Interviewer: The target is the ribonuclease P protein component from Verrucomicrobiae, a protein that helps an RNA enzyme mature tRNA. Its sequence, possibly one domain of the whole, is: MPAEPKGSLGLPASRRIKQSREFARIKSGGRRLTLGCLILNWSLGPEPRPPRLGVIVSRKVGCAVVRNRAKRLLRESFRLNQARLPASLRLVLVARASIASKDFVQVERDFMTALRQARLLTEPTQA
The starting binder, a 63-residue miniprotein, is: EEDWEDFLKDLDEEAREDFRQMIRVYRDFFGEEAGRRRFSRREIERIFEFFKRIYFNDDDDDQ

Structure prediction before any mutation:
Amino acid sequence: MPAEPKGSLGLPASRRIKQSREFARIKSGGRRLTLGCLILNWSLGPEPRPPRLGVIVSRKVGCAVVRNRAKRLLRESFRLNQARLPASLRLVLVARASIASKDFVQVERDFMTALRQARLLTEPTQA
Amino acid sequence: EEDWEDFLKDLDEEAREDFRQMIRVYRDFFGEEAGRRRFSRREIERIFEFFKRIYFNDDDDDQ
Repeated sequence: MPAEPKGSLGLPASRRIKQSREFARIKSGGRRLTLGCLILNWSLGPEPRPPRLGVIVSRKVGCAVVRNRAKRLLRESFRLNQARLPASLRLVLVARASIASKDFVQVERDFMTALRQARLLTEPTQA
Repeated sequence: EEDWEDFLKDLDEEAREDFRQMIRVYRDFFGEEAGRRRFSRREIERIFEFFKRIYFNDDDDDQ
């Protein structure tokens, strides 16, 4: 029987305890795909809600100004394209060092190509 | 004790900060919506393996 420790006293913390076993499965990172200047790390959550984004930009990308810019480029790529993403998507983008030398067009292209490869884009199949 | 400092002691200070940031983001996104849940030591260990791959072995530039 699965490790379903229901019982944490009453703090329903969104059933956090039940999710600890599911988290161990998702802990393998859900799905992970590296492309260009970024790494997609994602999973689909059980709750119906809009896609969510987290970004990770390490010091190897550059100084604080460079890192803040990288965060903005990743967030903007997500913001402009989030309507094409599945509901309940939990997406974490990890910047690779090459993002420091890319402009928005290049970053967005990497982002969209990675999403397409991961099959996370909802395409208008008919116009 | 939730301290995973054993993982950190092989890292220099900059890498430690980056790892702590990764843990914070992963907890917020994959540790449920409540976001405050601690990872178990085993979970931290798996995140650490991923961190090492991207921090030390990552082929950054795709060139």
Where does the binder sit?

Designer: Across a strand surface and the start of a neighboring helix. The target's strands offer apolar residues, including L53, I56, V92 and V94, edged by basic ones such as R32, R52 and R90. Its R59 and K60 sit in the helix, with R96 and K102 in loops. On the binder, helix 2 supplies M22, V25, Y26, F29 and F30 for the strands, while D12, E14, D18 and D28 face arginines. Helix 3 adds F50 and Y55, and D58 follows in a loop. Every structure here, and every verdict on binding, comes from computation; nothing has been measured.

Interviewer: The opening round is V25I/R46F. V25, in helix 2, packs against the target's I56 and V92. R46, in helix 3, only grazes A24 and K27. What happens?

Designer: The double change is less likely to bind, by the model, so the baseline stays. No reliable pose comes with it, so new contacts can't be described. V25I is a mild swap and R46F removes a positive charge, but nothing here separates their effects.

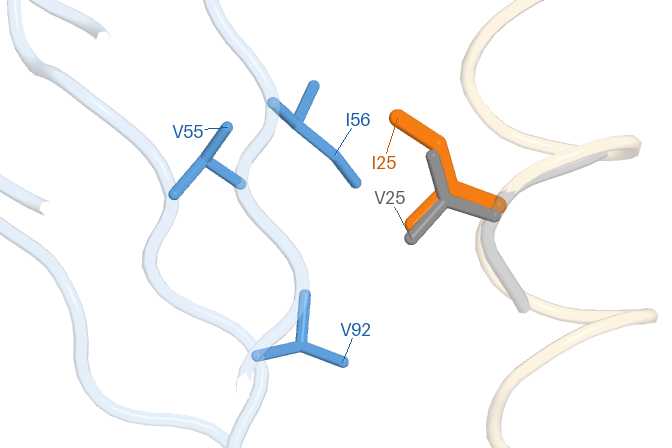
V25I, with the old side chain gray, the new one orange and the target's V55, I56 and V92 blue. Throughout, dashed lines are the polar contacts of just the one model drawn; the text goes by what most predictions agree on, which may be fewer bonds.

Interviewer: Next is G31D/R37G. G31 is in helix 2 and R37 in a loop, and neither has a lasting contact with the target.

Designer: This pair is expected to hurt, and the baseline is unchanged. Again the model settles on no dependable pose. With no contacts to lose at either position, the interface doesn't explain the result.

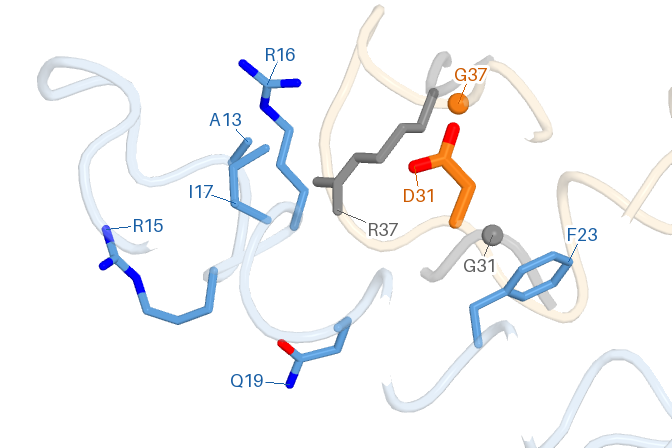
G31D and R37G, shown with the target's A13, R15, R16, I17, Q19 and F23.

Interviewer: Now F29Y/E43P. F29, in helix 2, covers the target's R52, L53, G54, R90 and V92. E43, in helix 3, lightly touches S20 and F23.

Designer: The pair is predicted to be strongly deleterious, and the baseline holds. The pose is too uncertain to read. A likely contributor is the proline, which tends to disrupt a helix, but F29Y changes a central contact at the same time, so the blame can't be divided.

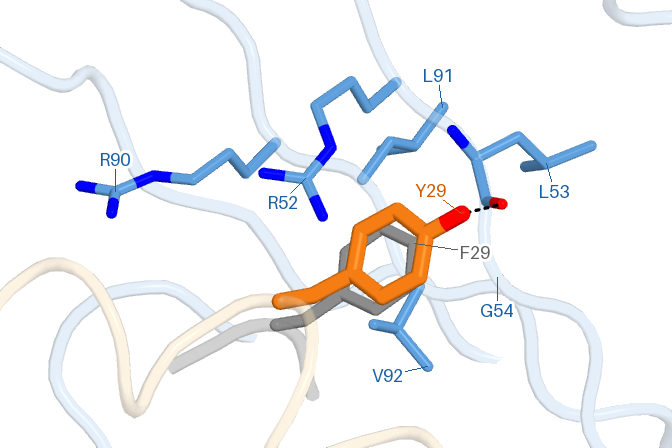
F29Y, beside the target's R52, L53, G54, R90, L91 and V92.

Interviewer: R37I/F50L comes next. R37 still touches nothing steadily; F50, in helix 3, packs against the target's R32.

Designer: By the model, this version is less likely to bind than the baseline, which stays put. There is no trustworthy pose to inspect. Leucine lacks the aromatic ring that phenylalanine lays against R32, which may matter, though R37I could also contribute.

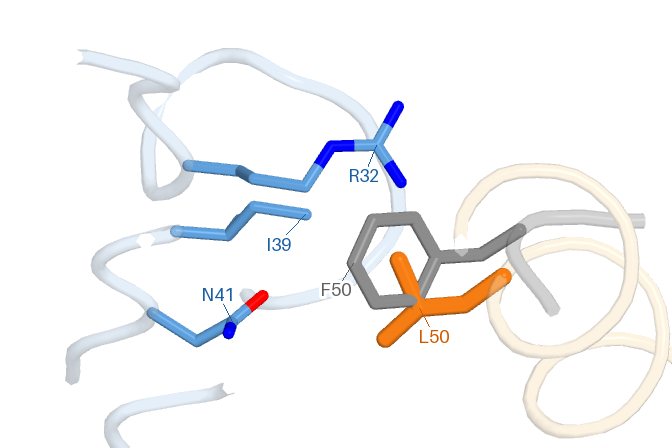
F50L, near the target's R32, I39 and N41.

Interviewer: A single change this time: W4Y. W4 is in a loop near the start of the binder and has no steady contact with the target.

Designer: It is predicted to be beneficial, so Y4 joins the baseline. Y4 doesn't touch the target either, although the pose shifts somewhat. Any benefit must be indirect, and the contacts don't show how it arises.

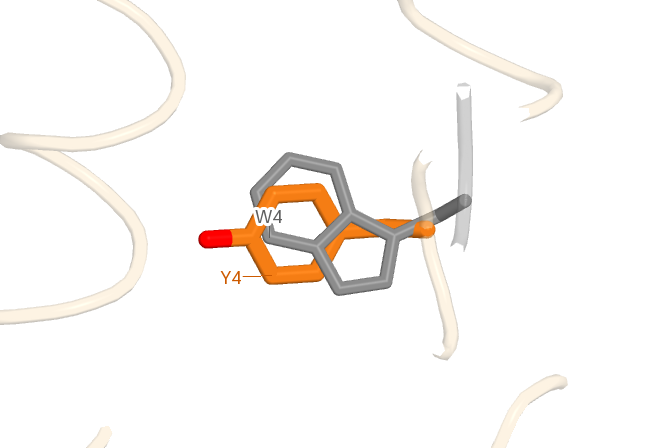
W4Y, at a position with no target residue close enough to draw.

Interviewer: On that new baseline, the round is I54Q/D61E. I54, in helix 3, packs against the target's I39. D61, in the loop near the binder's end, has no steady contact.

Designer: Together they are more likely to bind, by the model, and both are carried forward. Q54 still packs on I39, and its backbone now hydrogen-bonds to K60. E61 packs on G36 and S98, hydrogen-bonds to S98 and forms a salt bridge with K102, despite sitting near the like-charged D110. Elsewhere, D59 gains a backbone hydrogen bond to R96, while Y55 loses one to K60. The longer acid's reach to K102 probably helps, but the pair isn't split.

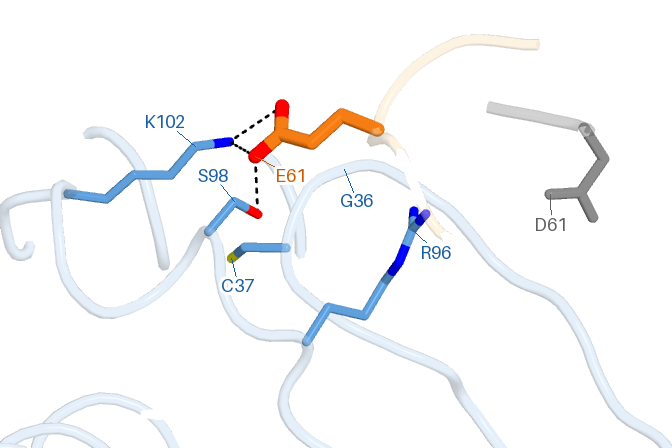
D61E, with the target's G36, C37, R96, S98 and K102.

Interviewer: E32Q follows. E32, in helix 2, just brushes the target's R90.

Designer: The change is predicted to be neutral, so E32 stays in the baseline. Q32 has no steady contact, and the pose moves a little. Losing the negative charge seems to cost little here, presumably because E32 was barely engaged with R90.

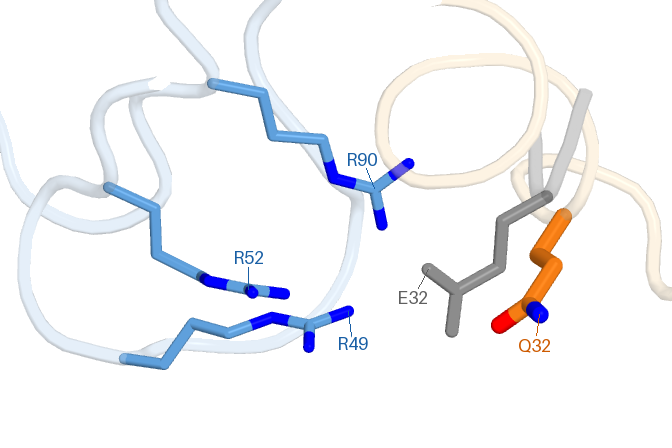
E32Q, alongside the target's R49, R52 and R90.

Interviewer: Then Y26F/F29I, both in helix 2. Y26 hydrogen-bonds to the target's N41 and packs on N41 and I56. F29 covers R52, L53, G54, R90, L91 and V92.

Designer: This pair is expected to help, and both changes enter the baseline. F26 gives up the hydrogen bond but packs on V92 as well as N41 and I56. I29 keeps L53, G54, R90 and V92 while dropping R52 and L91. The pose shifts, bringing V25 onto G54 and F50 onto V94, and D28 gains a backbone hydrogen bond to R52. A less polar surface at position 26 plausibly suits I56 and V92, but the two changes are never tested apart.

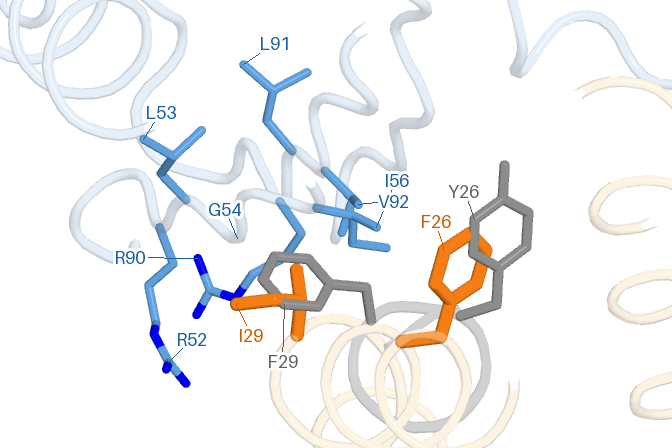
Y26F and F29I, over the target's R52, L53, G54, I56, R90, L91 and V92.

Interviewer: F7L/F50I is next. F7, in helix 1, has no steady target contact. F50 now packs on the target's R32, I39 and V94.

Designer: The model makes this pair less likely to bind, and the baseline remains. I50 keeps R32 but loses I39 and V94; I29 picks up R52 in the shifted pose. The smaller, non-aromatic side chain probably covers less of the surface, though F7L is also in play.

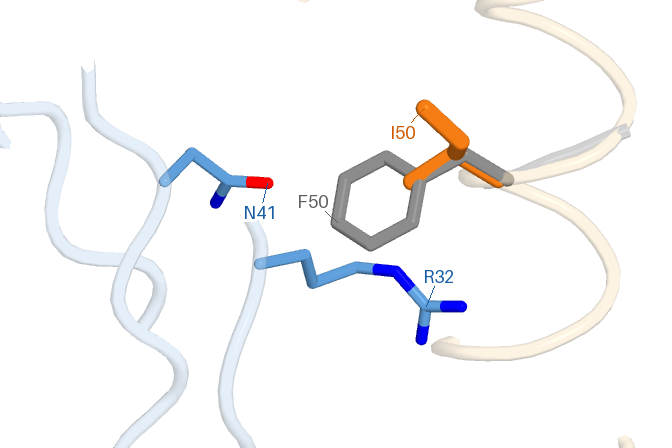
F50I, next to the target's R32 and N41.

Interviewer: Y55R stands alone. Y55, in helix 3, packs on the target's S58 and K60.

Designer: It is predicted to be highly deleterious, so Y55 stays. R55 only skims K60. D18 gains a hydrogen bond to S58 and E33 a salt bridge with R90, but these don't compensate. The likely problem is charge: an arginine is a poor neighbor for a lysine.

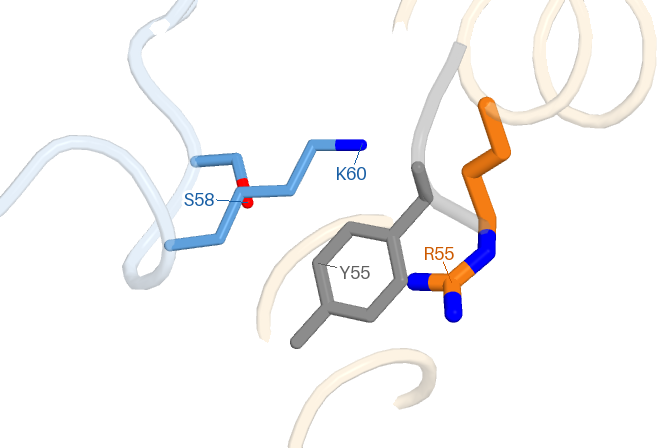
Y55R, facing the target's S58 and K60.

Interviewer: Now E14D/R46Y. E14, in helix 2, packs on the target's R59, while R46 in helix 3 currently has no steady contact.

Designer: Binding is much less likely, by the model, and neither change is kept. D14 still packs on R59 and even forms a salt bridge with it. Y46 packs on S20, F23 and K27. Meanwhile F26 leaves N41, I56 and V92 for F23, and F30 adds E22 and F23. The likely cost is the apolar packing F26 gives up as the pose shifts, although the pair leaves the cause shared.

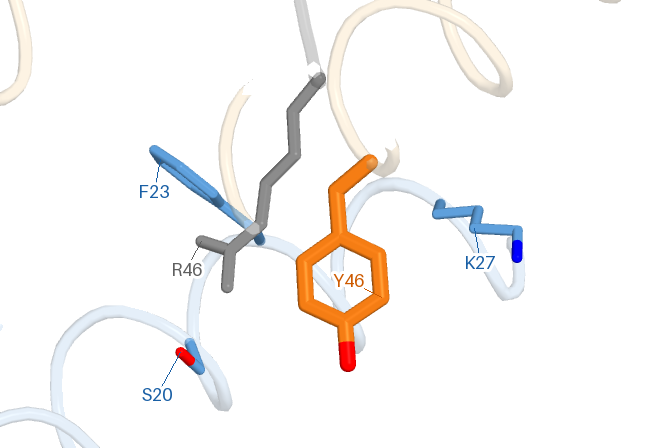
R46Y, with the target's S20, F23 and K27.

Interviewer: R46Y returns, this time as R46Y/Y55R. In the baseline R46 has no steady contact, and Y55 packs on the target's S58 and K60.

Designer: This combination is expected to hurt badly, and the baseline stands. Y46 packs on F23, A24 and K27, while R55 barely reaches S58 and K60. F26 again turns to F23, losing N41 and I56, and V25 loses V92. Y55R is harmful by itself in the predictions, so its positive charge is a likely part of the problem; R46Y's share stays unknown.

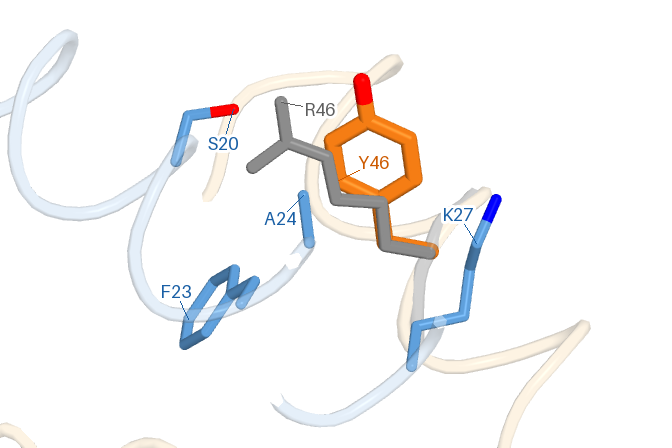
R46Y, beside the target's S20, F23, A24 and K27.

Interviewer: What about L11F/G31I? L11 is in a loop and G31 in helix 2, and neither has a steady target contact.

Designer: The pair is predicted to be severely deleterious, and the baseline is kept. F11 and I31 don't touch the target either, yet the binder adopts a different pose. The contacts at these positions don't say why.

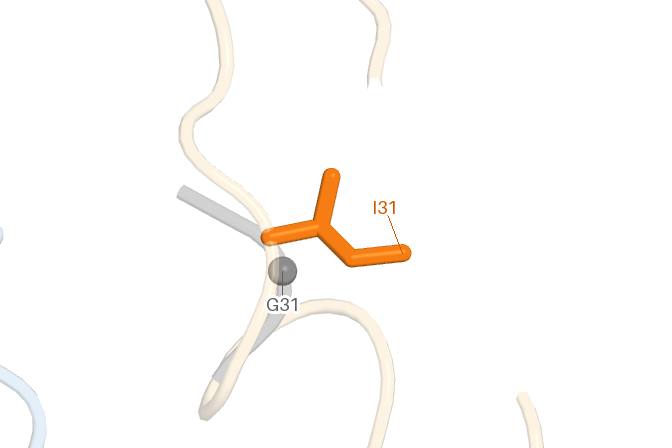
G31I, where no target residue is close enough to draw.

Interviewer: Q54V revisits helix 3. Q54's backbone hydrogen-bonds to the target's K60.

Designer: It is less likely to bind, by the model, so Q54 remains. V54 keeps that backbone bond and gains packing on V94, so the listed contacts look no poorer. The drop isn't explained by them; extra apolar contact evidently isn't enough here.

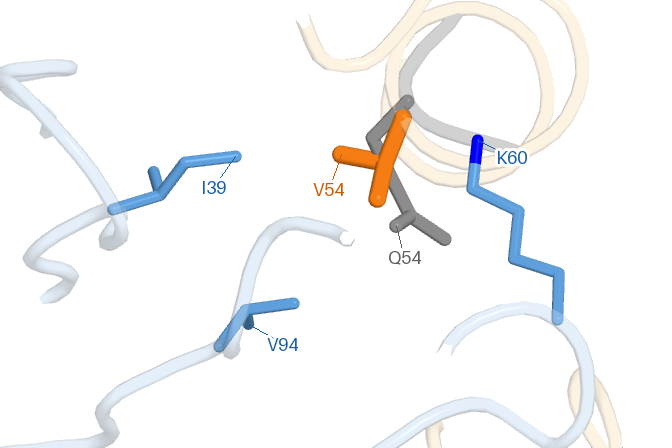
Q54V, near the target's I39, K60 and V94.

Interviewer: Next, E33L/E61Y. E33, in helix 2, has no steady contact. E61 packs on the target's G36 and S98, hydrogen-bonds to S98 and pairs with K102, with D110 nearby.

Designer: Predicted binding falls sharply, and the baseline is unchanged. Y61 has no steady contact, so that whole cluster disappears. Tyrosine can't replace the negative charge that pairs with K102, a probable part of the loss, with E33L's effect unresolved.

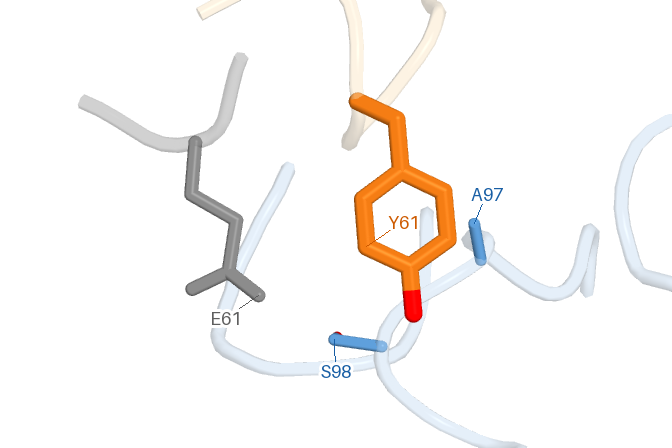
E61Y, with the target's A97 and S98.

Interviewer: And F50W/D58W? F50 packs on the target's R32, I39 and V94, and D58, in a loop, forms a salt bridge with K60.

Designer: This is expected to hurt a great deal, so neither tryptophan is adopted. W50 moves to I26 and N41. W58 packs on I39, I56, S58 and V94 but gives up the salt bridge. D18 gains S58 and E33 gains R90, while Y55 loses S58. More apolar contact at position 58 doesn't rescue the pair; losing the acid beside K60 may be one reason.

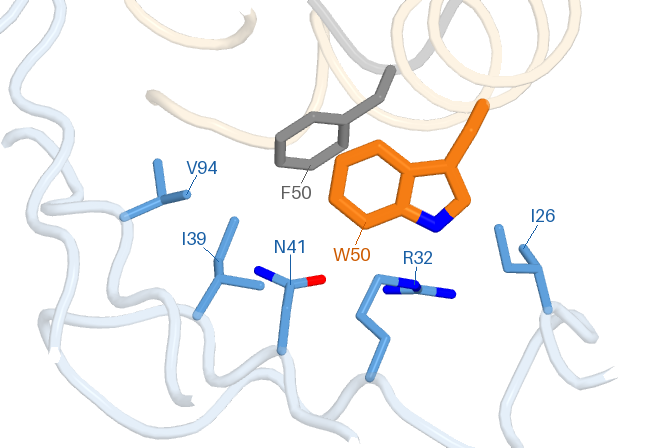
F50W, among the target's I26, R32, I39, N41 and V94.

Interviewer: So which design ends up best?

Designer: The baseline carrying W4Y, I54Q, D61E, Y26F and F29I. The model ranks it far above the start, with a confident predicted interface. Whether it truly binds is unknown. Its sequence is: EEDYEDFLKDLDEEAREDFRQMIRVFRDIFGEEAGRRRFSRREIERIFEFFKRQYFNDDDEDQ

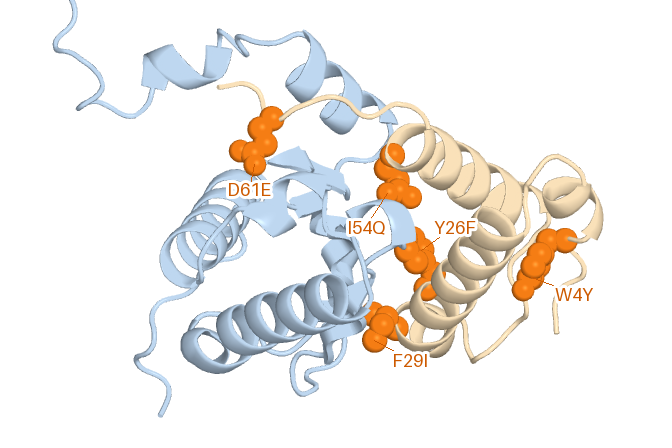
The whole final complex, with the target pale blue, the binder pale orange and the side chains that differ from the start as orange spheres.

Interviewer: What does this target want from a binder?

Designer: The predictions favor an apolar stripe on helix 2: M22, V25, F26, I29 and F30 over the target's strands, with I56 and V92 at its heart. F26 and I29 arrive together, so their separate merits are unproven. At position 50, phenylalanine is favored: leucine, isoleucine and tryptophan all do worse, though always alongside another change.

Around that stripe, the model favors acids facing the target's basic residues: E14 and D18 at R59, D28 at R52, D58 at K60 and E61 at K102. Y55 should stay aromatic and uncharged rather than become arginine, the clearest warning here because that change is tested alone. At position 54, glutamine is favored over valine, for reasons the contacts don't reveal.

Finally, be wary of changes away from the main contacts. Pairs altering G31 or R46 all do worse, while W4Y helps without touching the target. A new contact is no guarantee of better predicted binding if the rest of the interface shifts to make it.